# Fitting a nanobody to NtdC

The target is NtdC, a putative oxidoreductase of the NTD biosynthesis operon in Gammaproteobacteria; this sequence may represent just one domain.

Target: MIIGIVGCGGIARAHVNALCLNPLVTGLALYDVSPDNALQLSEISSLPVTNCQDLEQLAGVSSLFLDRGPFSGRH

Starting nanobody: QVKLQESGGGLVQPGGSLRLSCASSVPVSSLYRNGWYRQAPGKQRELVAGIYSSGSTRYADSVKGRFTISRDDAKNTVFLQMNSLTTEDTAVYYCNARVRRGNVYYNYWGQGTQVTVSS

Predicted starting complex, target first:
């Protein structure tokens, strides 16, 4: 399954590390309002990563997503 | 755990209308959000319209003023009324249900219904 992460700041690194060890996870989808945060987070992933342009692109490709961002607007 | 079944797709001429329906296996009023997404060949799945448990709605810019999402709680059904269709609206349309549990959001999908806008 593909797991989405919204908010790619420091705590998200622990989530990526855990998800990469989960055998049910086949890929990640990342979104952050600051694209550099998503890019930096993608670099530590051993799984394929889709860097998404917005939340709805992320939701469209993922089975579930975690909201870790400071801006929790309408999802 | 949420099962969704779309219907109402088909072939329509430009300028025409279609109404899509999505039957839910659970009360639609209990969901965080229902939505319609679409996927054209070679493109990623994109949000078309959403309706939240509060009744508030959201639309993609490309469909505002032409499409209307609604729900019928008694029928456990969500609708997408599509007017003034163009060939750019040709896609497989998917019903989506979103369930929130804390900071985790789960998405459930129907199998999709084809909408083709062609003369």
């Amino acid at each position: 399954m593909i797991i989405g992460i919204v908010g790619c700041g420091g705590i998200a690194r622990a989530h990526v590390n855990a998800l990469c060890l989960n055998p049910l996870v086949t890929g990640l989808a990342l979104y952050d309002v600051s694209p550099d945060n998503a890019l930096q987070l993608s670099e530590i992933s051993s799984l394929p990563v889709t860097n998404c342009q917005d939340l709805e692109q992320l939701a469209g490709v993922s089975s579930l997503f975690l909201d870790r961002g400071p801006f929790s607007g309408r999802h | 755990q949420v099962k969704l079944q779309e219907s109402g797709g088909g072939l329509v001429q430009p300028g025409g209308s279609l109404r899509l329906s999505c039957a839910s296996s659970v009360p639609v009023s209990s969901l965080y959000r229902n939505g319609w997404y679409r996927q054209a060949p070679g493109k990623q799945r994109e949000l078309v319209a959403g309706i939240y448990s509060s009744g508030s709605t959201r639309y993609a810019d490309s469909v505002k003023g032409r499409f209307t999402i609604s729900r019928d709680d008694a029928k456990n059904t969500v609708f997408l009324q599509m007017n003034s269709l163009t060939t750019e609206d040709t896609a497989v349309y998917y019903c989506n249900a979103r369930v929130r549990r804390g900071n985790v959001y789960y998405n459930y999908w129907g199998q999709g219904t084809q909408v083709t806008v062609s003369s």

The target site spans a helical patch (Glu56 to Gly60), a strand (Leu64 to Asp67) and loops extending to His75. The binder's CDR3 loop pairs with that strand, backbone to backbone. Numbering runs sequentially along each chain, without an antibody scheme.

All structures and binding effects here come from computation, not experiment. Each round mutates the working design, the best binder so far, and is compared with it. Mutations are kept only where stated.

## CDR3 and the target strand

Round 1. Binder Val104 touches target Leu66, Tyr105 contacts Phe65, Asp67 and His75, and Tyr106 rests on Leu64. Would the binder bind better or worse after V104I+Y105M+Y106F?

Prediction: Neither, it should be similar. Ile104 adds contact with target Leu64, which Phe106 still touches. Met105 holds only Phe65, and binder Thr57 loses its hydrogen bond to target Arg74. Gains and losses may cancel.

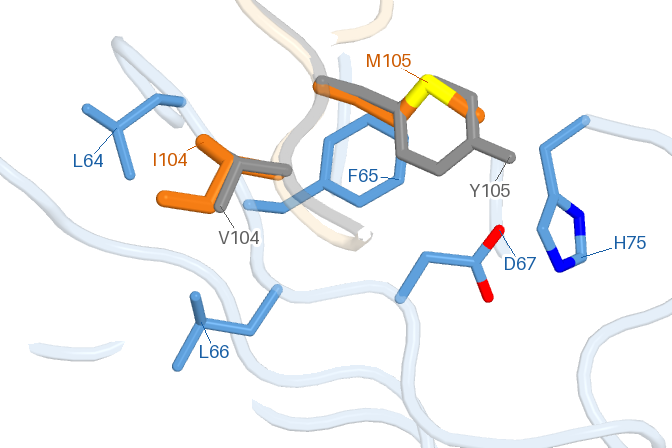
Y105M and V104I near target Leu64 to Asp67 and His75, with old side chains gray, new ones orange and target residues blue. In every panel, a dashed line is a polar contact in that particular model; the description keeps to bonds found in a majority of the models.

Round 2. Binder Arg98 forms a salt bridge with target Glu56 and contacts Phe65 and His75; Asn103 pairs with Asp67's backbone, and Tyr106 touches Leu64. True or false: R98I+N103G+Y106L strengthens binding.

Prediction: False; binding gets weaker, and no reliable pose emerges. Isoleucine cannot replace arginine's charge, and glycine may make the loop too flexible.

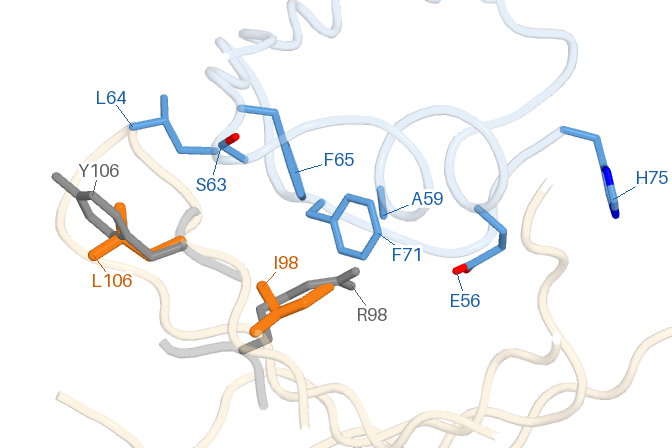
R98I and Y106L near target Glu56, Leu64, Phe65 and His75.

Round 3. Binder Thr57 hydrogen-bonds through backbone to target Arg74, Asn103 pairs with Asp67, and Val104 touches Leu66. Could T57D+N103Y+V104D cost the binder some grip?

Prediction: No, the grip tightens, and this becomes the working design. Asp104 keeps the Leu66 contact and adds a salt bridge to target Arg68, a plausible source of the gain. Tyr103 preserves the pairing, while Asp57 has no lasting contact. Binder Tyr32 and Asn107 gain hydrogen bonds to the backbones of target His75 and Ser62, respectively.

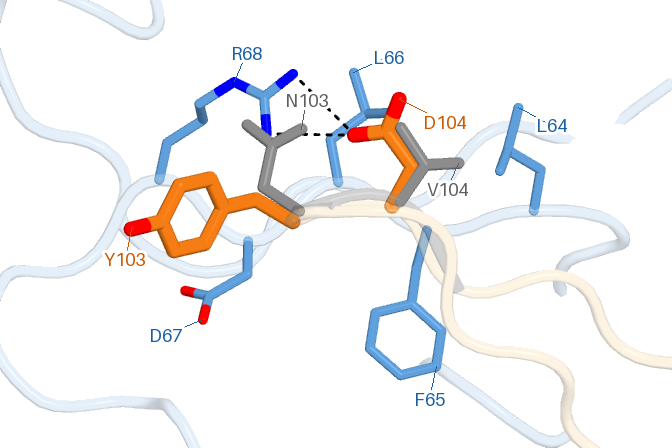
N103Y and V104D beside target Leu66, Asp67 and Arg68.

Round 4. Binder Tyr103 pairs with target Asp67, Tyr105 lies against Phe65 and His75, and Asn107 hydrogen-bonds to Ala59, Ser62 and Ser63. Is Y103R+Y105W+N107Y an improvement over the working design?

Prediction: No, it's a large step backward, with no dependable pose. Tyrosine may be too bulky where asparagine's small amide meets the target backbone.

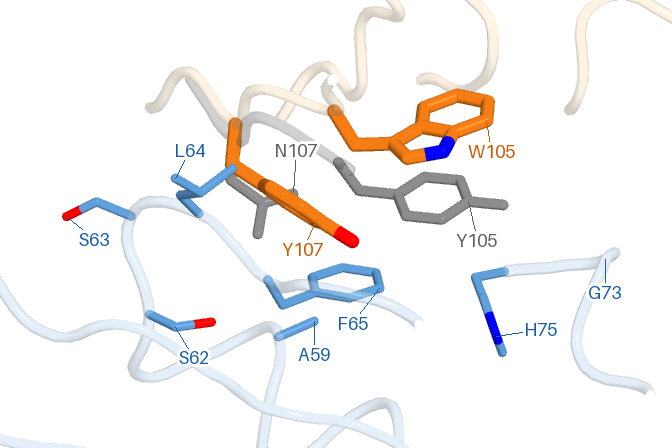
Y105W and N107Y, overlaid on the earlier pose, near target Ser62, Ser63 and Phe65.

Round 5. Binder Tyr103, Tyr106 and Asn107 meet target Asp67, Leu64 and the backbone around Ser62, respectively. Would binding be better or worse after Y103R+Y106P+N107S?

Prediction: Much worse, apparently, and the pose is uncertain. Proline may distort the paired strand, and serine may fall short of asparagine's partners.

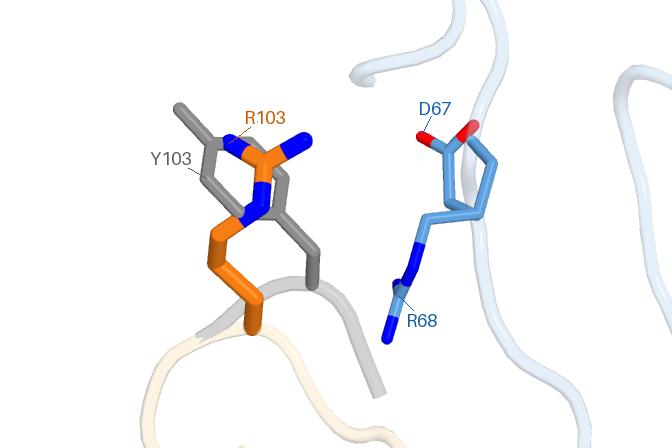
Y103R, overlaid on the earlier pose, beside target Asp67 and Arg68.

Round 6. Binder Arg98 links target Glu56, Phe65 and His75, while Tyr103 and Tyr105 pair with Asp67 and Phe65. True or false: R98P+Y103W+Y105F strengthens binding.

Prediction: False; binding gets far weaker, without a credible pose. Proline removes a salt bridge and constrains the backbone, probably a harsher change than either aromatic swap.

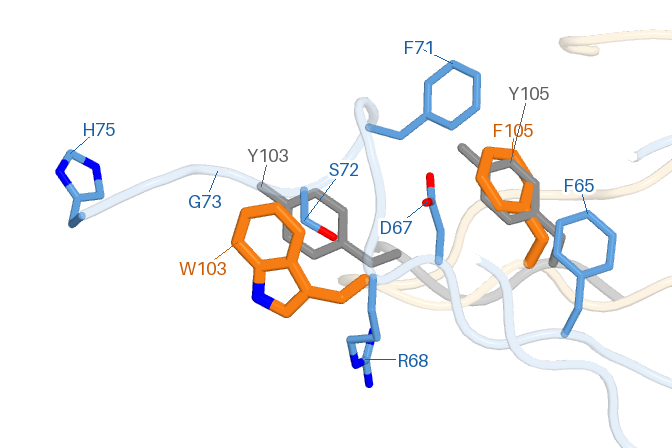
Y105F and Y103W near target Phe65, Asp67 and His75.

Round 7. Binder Tyr52 grazes target His75, Asp104 contacts Leu66 and Arg68, and Tyr105 lies against Phe65 and His75. Could Y52S+D104F+Y105N loosen the grip?

Prediction: Yes, severely, leaving the pose unresolved. Losing both a salt bridge and two rings near target His75 could explain it.

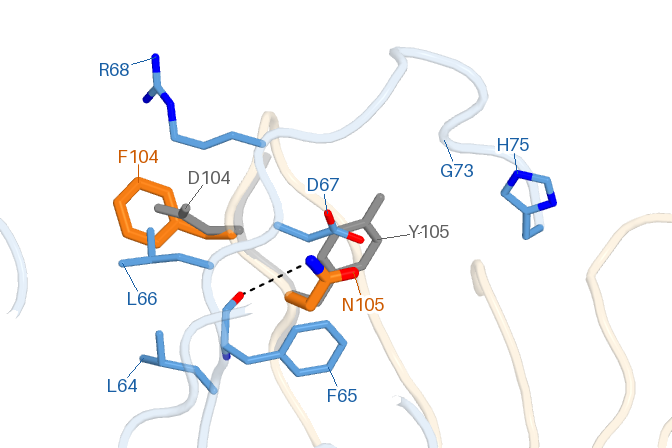
Y105N and D104F near target Phe65, Leu66, Arg68 and His75.

## Around target Glu56 and the chain end

Round 8. Binder Tyr32 touches target His75 and hydrogen-bonds to its backbone, Arg33 forms a salt bridge with Glu56, and Tyr52 brushes His75. Is Y32W+R33G+Y52E an improvement?

Prediction: No, it's a major setback, with no convincing pose. Tryptophan lacks tyrosine's hydroxyl, and removing a positive charge while adding a negative one probably suits target Glu56 poorly.

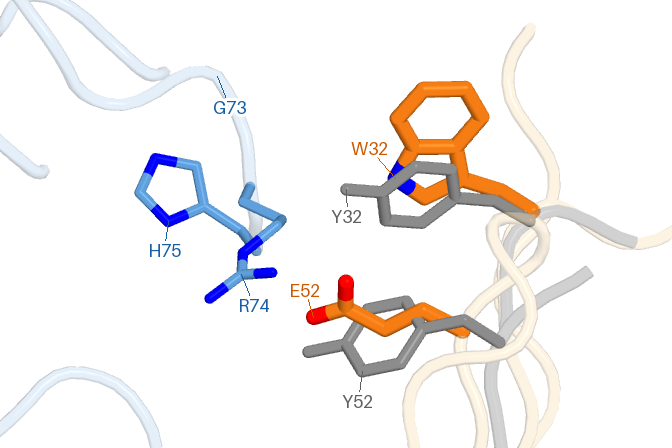
Y32W and Y52E, overlaid on the earlier pose, near target Arg74 and His75.

Round 9. Binder Arg33 and Arg98 both form salt bridges with target Glu56, and Tyr103 pairs with Asp67. Would binding be better or worse after R33F+R98V+Y103I?

Prediction: Far worse, it seems, and the binder cannot be placed reliably. Two hydrophobic replacements likely leave Glu56's charge poorly compensated.

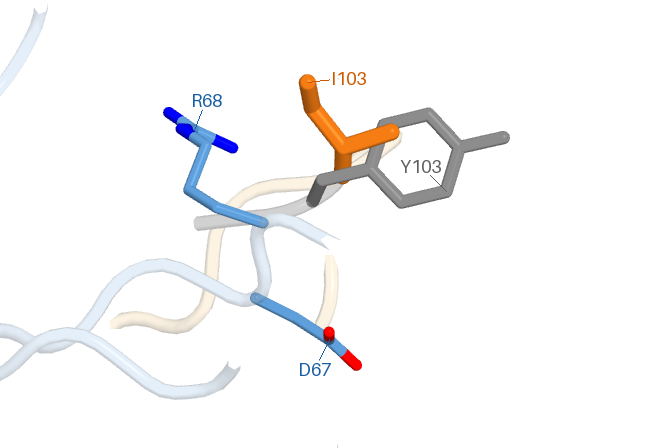
Y103I beside target Asp67 and Arg68.

Round 10. Binder Arg33 and Arg58 each form a salt bridge with target Glu56, and Tyr106 rests on Leu64. True or false: R33K+R58K+Y106R strengthens binding.

Prediction: False; binding falls sharply, with no settled pose. Lysine keeps the charge but may miss arginine's hydrogen-bond geometry, and Arg106 may suit hydrophobic Leu64 badly.

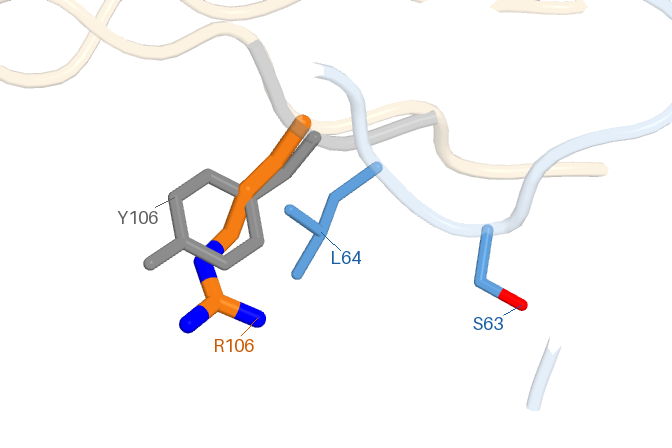
Y106R beside target Ser63 and Leu64.

Round 11. Binder Ser54 and Ser56, in CDR2, have no consistent target contact. Could S54D+S56Y cost the binder some grip?

Prediction: No, the grip tightens, and both mutations join the working design. Asp54 forms a salt bridge with target Arg74, and Tyr56 lies against that same arginine. Engaging it apparently outweighs binder Arg58's lost packing against target Glu56.

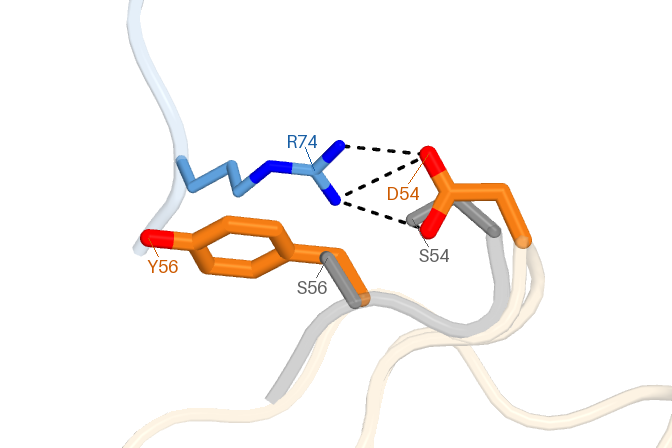
S54D and S56Y beside target Arg74.

Round 12. Binder Tyr56 touches target Arg74, Arg101 has no regular partner, and Asp104 contacts Leu66 and Arg68. Is Y56S+R101E+D104T an improvement?

Prediction: No, it's a long step backward, and the pose is doubtful. Threonine cannot form the Arg68 salt bridge, and serine probably gives up the Arg74 contact.

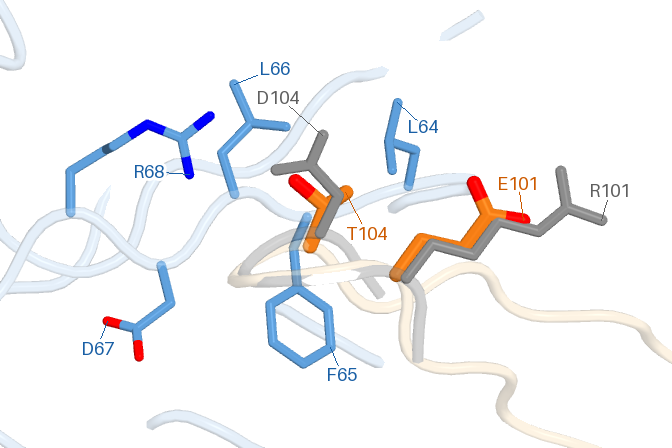
D104T and R101E, overlaid on the earlier pose, near target Leu66 and Arg68.

Round 13. Binder Tyr32 touches and hydrogen-bonds to target His75, while Tyr105 lies against Phe65 and His75. Would binding be better or worse after Y32R+Y105W?

Prediction: Much worse, apparently. Trp105 retains the old contacts, but Arg32 has no stable partner, and binder Arg98 slips off target Phe65. The lost hold on His75 is the likelier cause, though the larger ring may contribute.

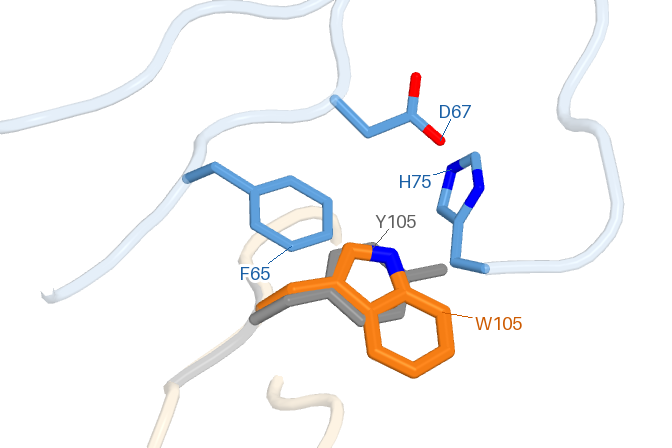
Y105W near target Phe65, Asp67 and His75.

## The CDR3 tip and its flanks

Round 14. Binder Tyr56 touches target Arg74, Gly102 has no steady partner, and Tyr103 pairs with Asp67's backbone. True or false: Y56I+G102D+Y103R strengthens binding.

Prediction: True, binding improves, and all three enter the working design. Arg103 keeps the pairing, packs against target Asp67, forms a salt bridge with it and hydrogen-bonds to the Asp67 and Gly69 backbones. This likely offsets binder Arg58's lost salt bridge to target Glu56. Ile56 only grazes Arg74, and Asp102 finds no lasting partner. Y103R also appears in rounds 4 and 5, suggesting that its companion mutations do the damage there.

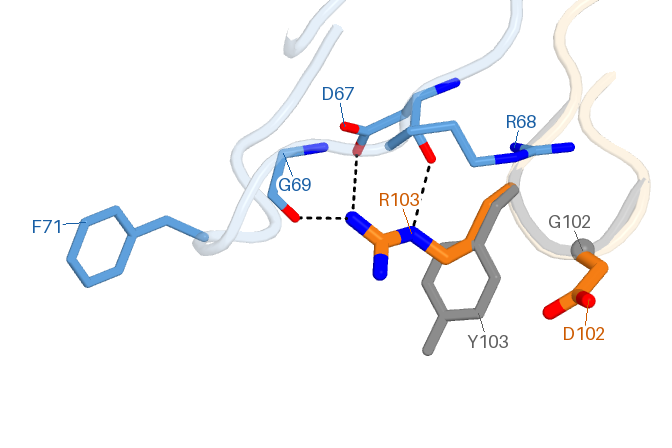
Y103R and G102D near target Asp67, Arg68 and Gly69.

Round 15. Binder Tyr32 holds target His75, Tyr52 touches Arg74 and His75, and Asp104 contacts Leu66 and Arg68. Could Y32G+Y52E+D104S loosen the grip?

Prediction: Yes, greatly, and no trustworthy pose remains. Stripping two rings from the target's chain end and the charge facing Arg68 probably undermines both regions.

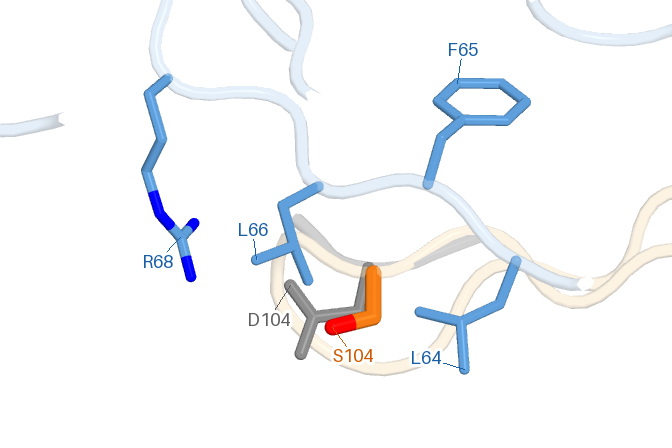
D104S near target Leu66 and Arg68.

Round 16. Binder Tyr106 rests on target Leu64, and Asn107 hydrogen-bonds to the Ala59, Ser62 and Ser63 backbones. Is Y106F+N107D an improvement?

Prediction: No, it's far behind, with an uncertain pose. Phe106 appears tolerated in round 1, so suspicion falls on Asp107, whose side chain cannot donate hydrogen bonds to backbone carbonyls.

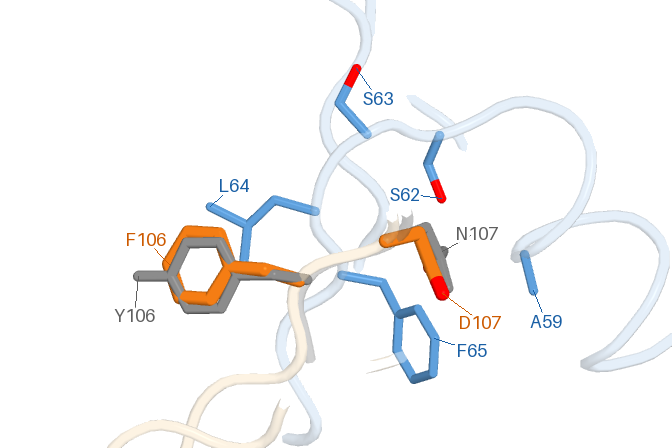
N107D and Y106F, overlaid on the earlier pose, near target Ala59, Ser62 and Leu64.

Round 17. Binder Tyr32 holds target His75, Arg103 engages Asp67 and Gly69, and Asp104 contacts Leu66 and Arg68. Would binding be better or worse after Y32F+R103L+D104Y?

Prediction: Far worse, apparently. Phe32 touches His75 without the hydrogen bond. Leu103 keeps the backbone pairing and touches target Leu66 and Arg68, while Tyr104 touches Leu64 and Leu66, but both salt bridges vanish. Binder Arg58 regains its bridge to target Glu56, and Asn107 loses its bond to Ser62. Extra packing seems a poor substitute for matched charges.

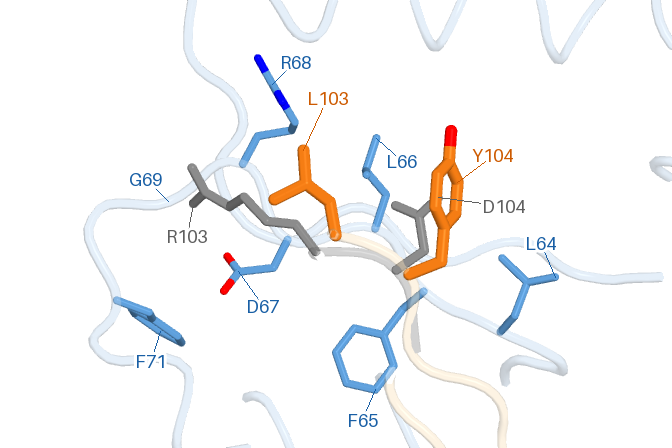
R103L and D104Y along target Leu64 to Gly69.

Round 18. Binder Ile56 skims target Arg74, Tyr105 lies against Phe65 and His75, and Tyr106 rests on Leu64. True or false: I56L+Y105I+Y106D strengthens binding.

Prediction: False; binding weakens greatly, with no clear pose. Round 1 suggests position 105 can manage without a ring, so placing aspartate against Leu64 may be the larger problem.

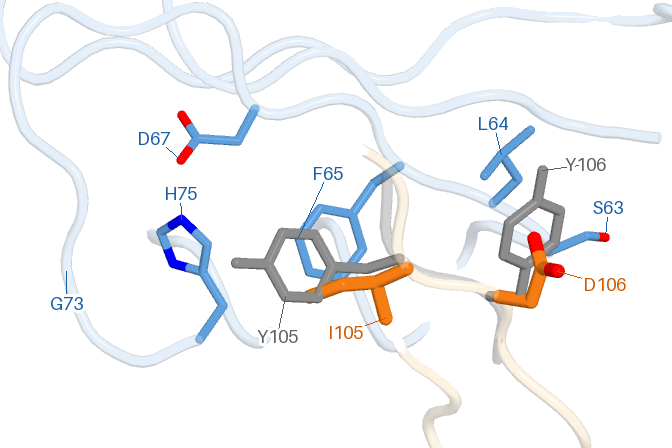
Y105I and Y106D, overlaid on the earlier pose, near target Leu64, Phe65 and His75.

Round 19. Binder Arg103 engages target Asp67 and Gly69, and Tyr106 touches Leu64. Could R103N+Y106T cost the binder some grip?

Prediction: Yes, a great deal, and the pose is unreliable. Asparagine, the starting residue, cannot form the Asp67 salt bridge, and threonine probably covers less of Leu64.

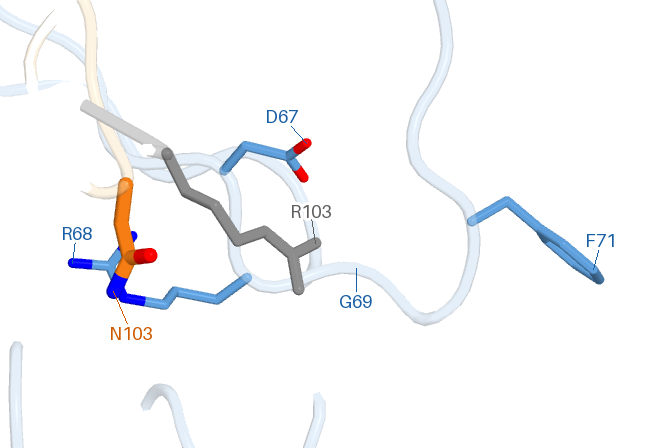
R103N, overlaid on the earlier pose, near target Asp67 and Gly69.

## The whole interface

The best design is round 14's, carrying S54D+S56I+T57D+G102D+N103R+V104D relative to the start. It is predicted to bind far better than the starting nanobody, with a confidently modelled interface.

Final nanobody: QVKLQESGGGLVQPGGSLRLSCASSVPVSSLYRNGWYRQAPGKQRELVAGIYSDGIDRYADSVKGRFTISRDDAKNTVFLQMNSLTTEDTAVYYCNARVRRDRDYYNYWGQGTQVTVSS

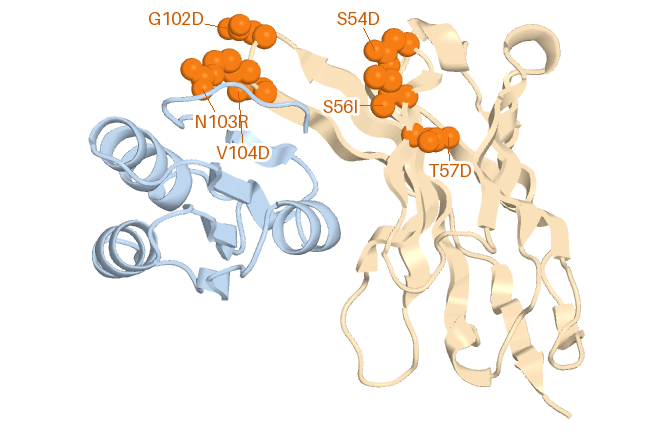
The final complex, target pale blue and binder pale orange, with side chains that differ from the start as orange spheres.

The predictions favor CDR3 paired with the target strand and surrounded by complementary charges: binder Arg103 for target Asp67, Asp104 for Arg68, Asp54 for Arg74, and Arg33 and Arg98 for Glu56. They also favor binder tyrosines at 32, 52 and 105 around target His75, an aromatic ring at 106 against Leu64, and Asn107 as a hydrogen-bond donor to the target backbone. In the framework, binder Tyr37, Gln44, Leu47 and Trp109 support the helical patch, though none is varied.

The predictions disfavor trading salt bridges for hydrophobic bulk, putting proline or a charge at binder position 106, and replacing Tyr32, Arg98 or Asn107. Because every round combines mutations, each single-residue preference remains an inference.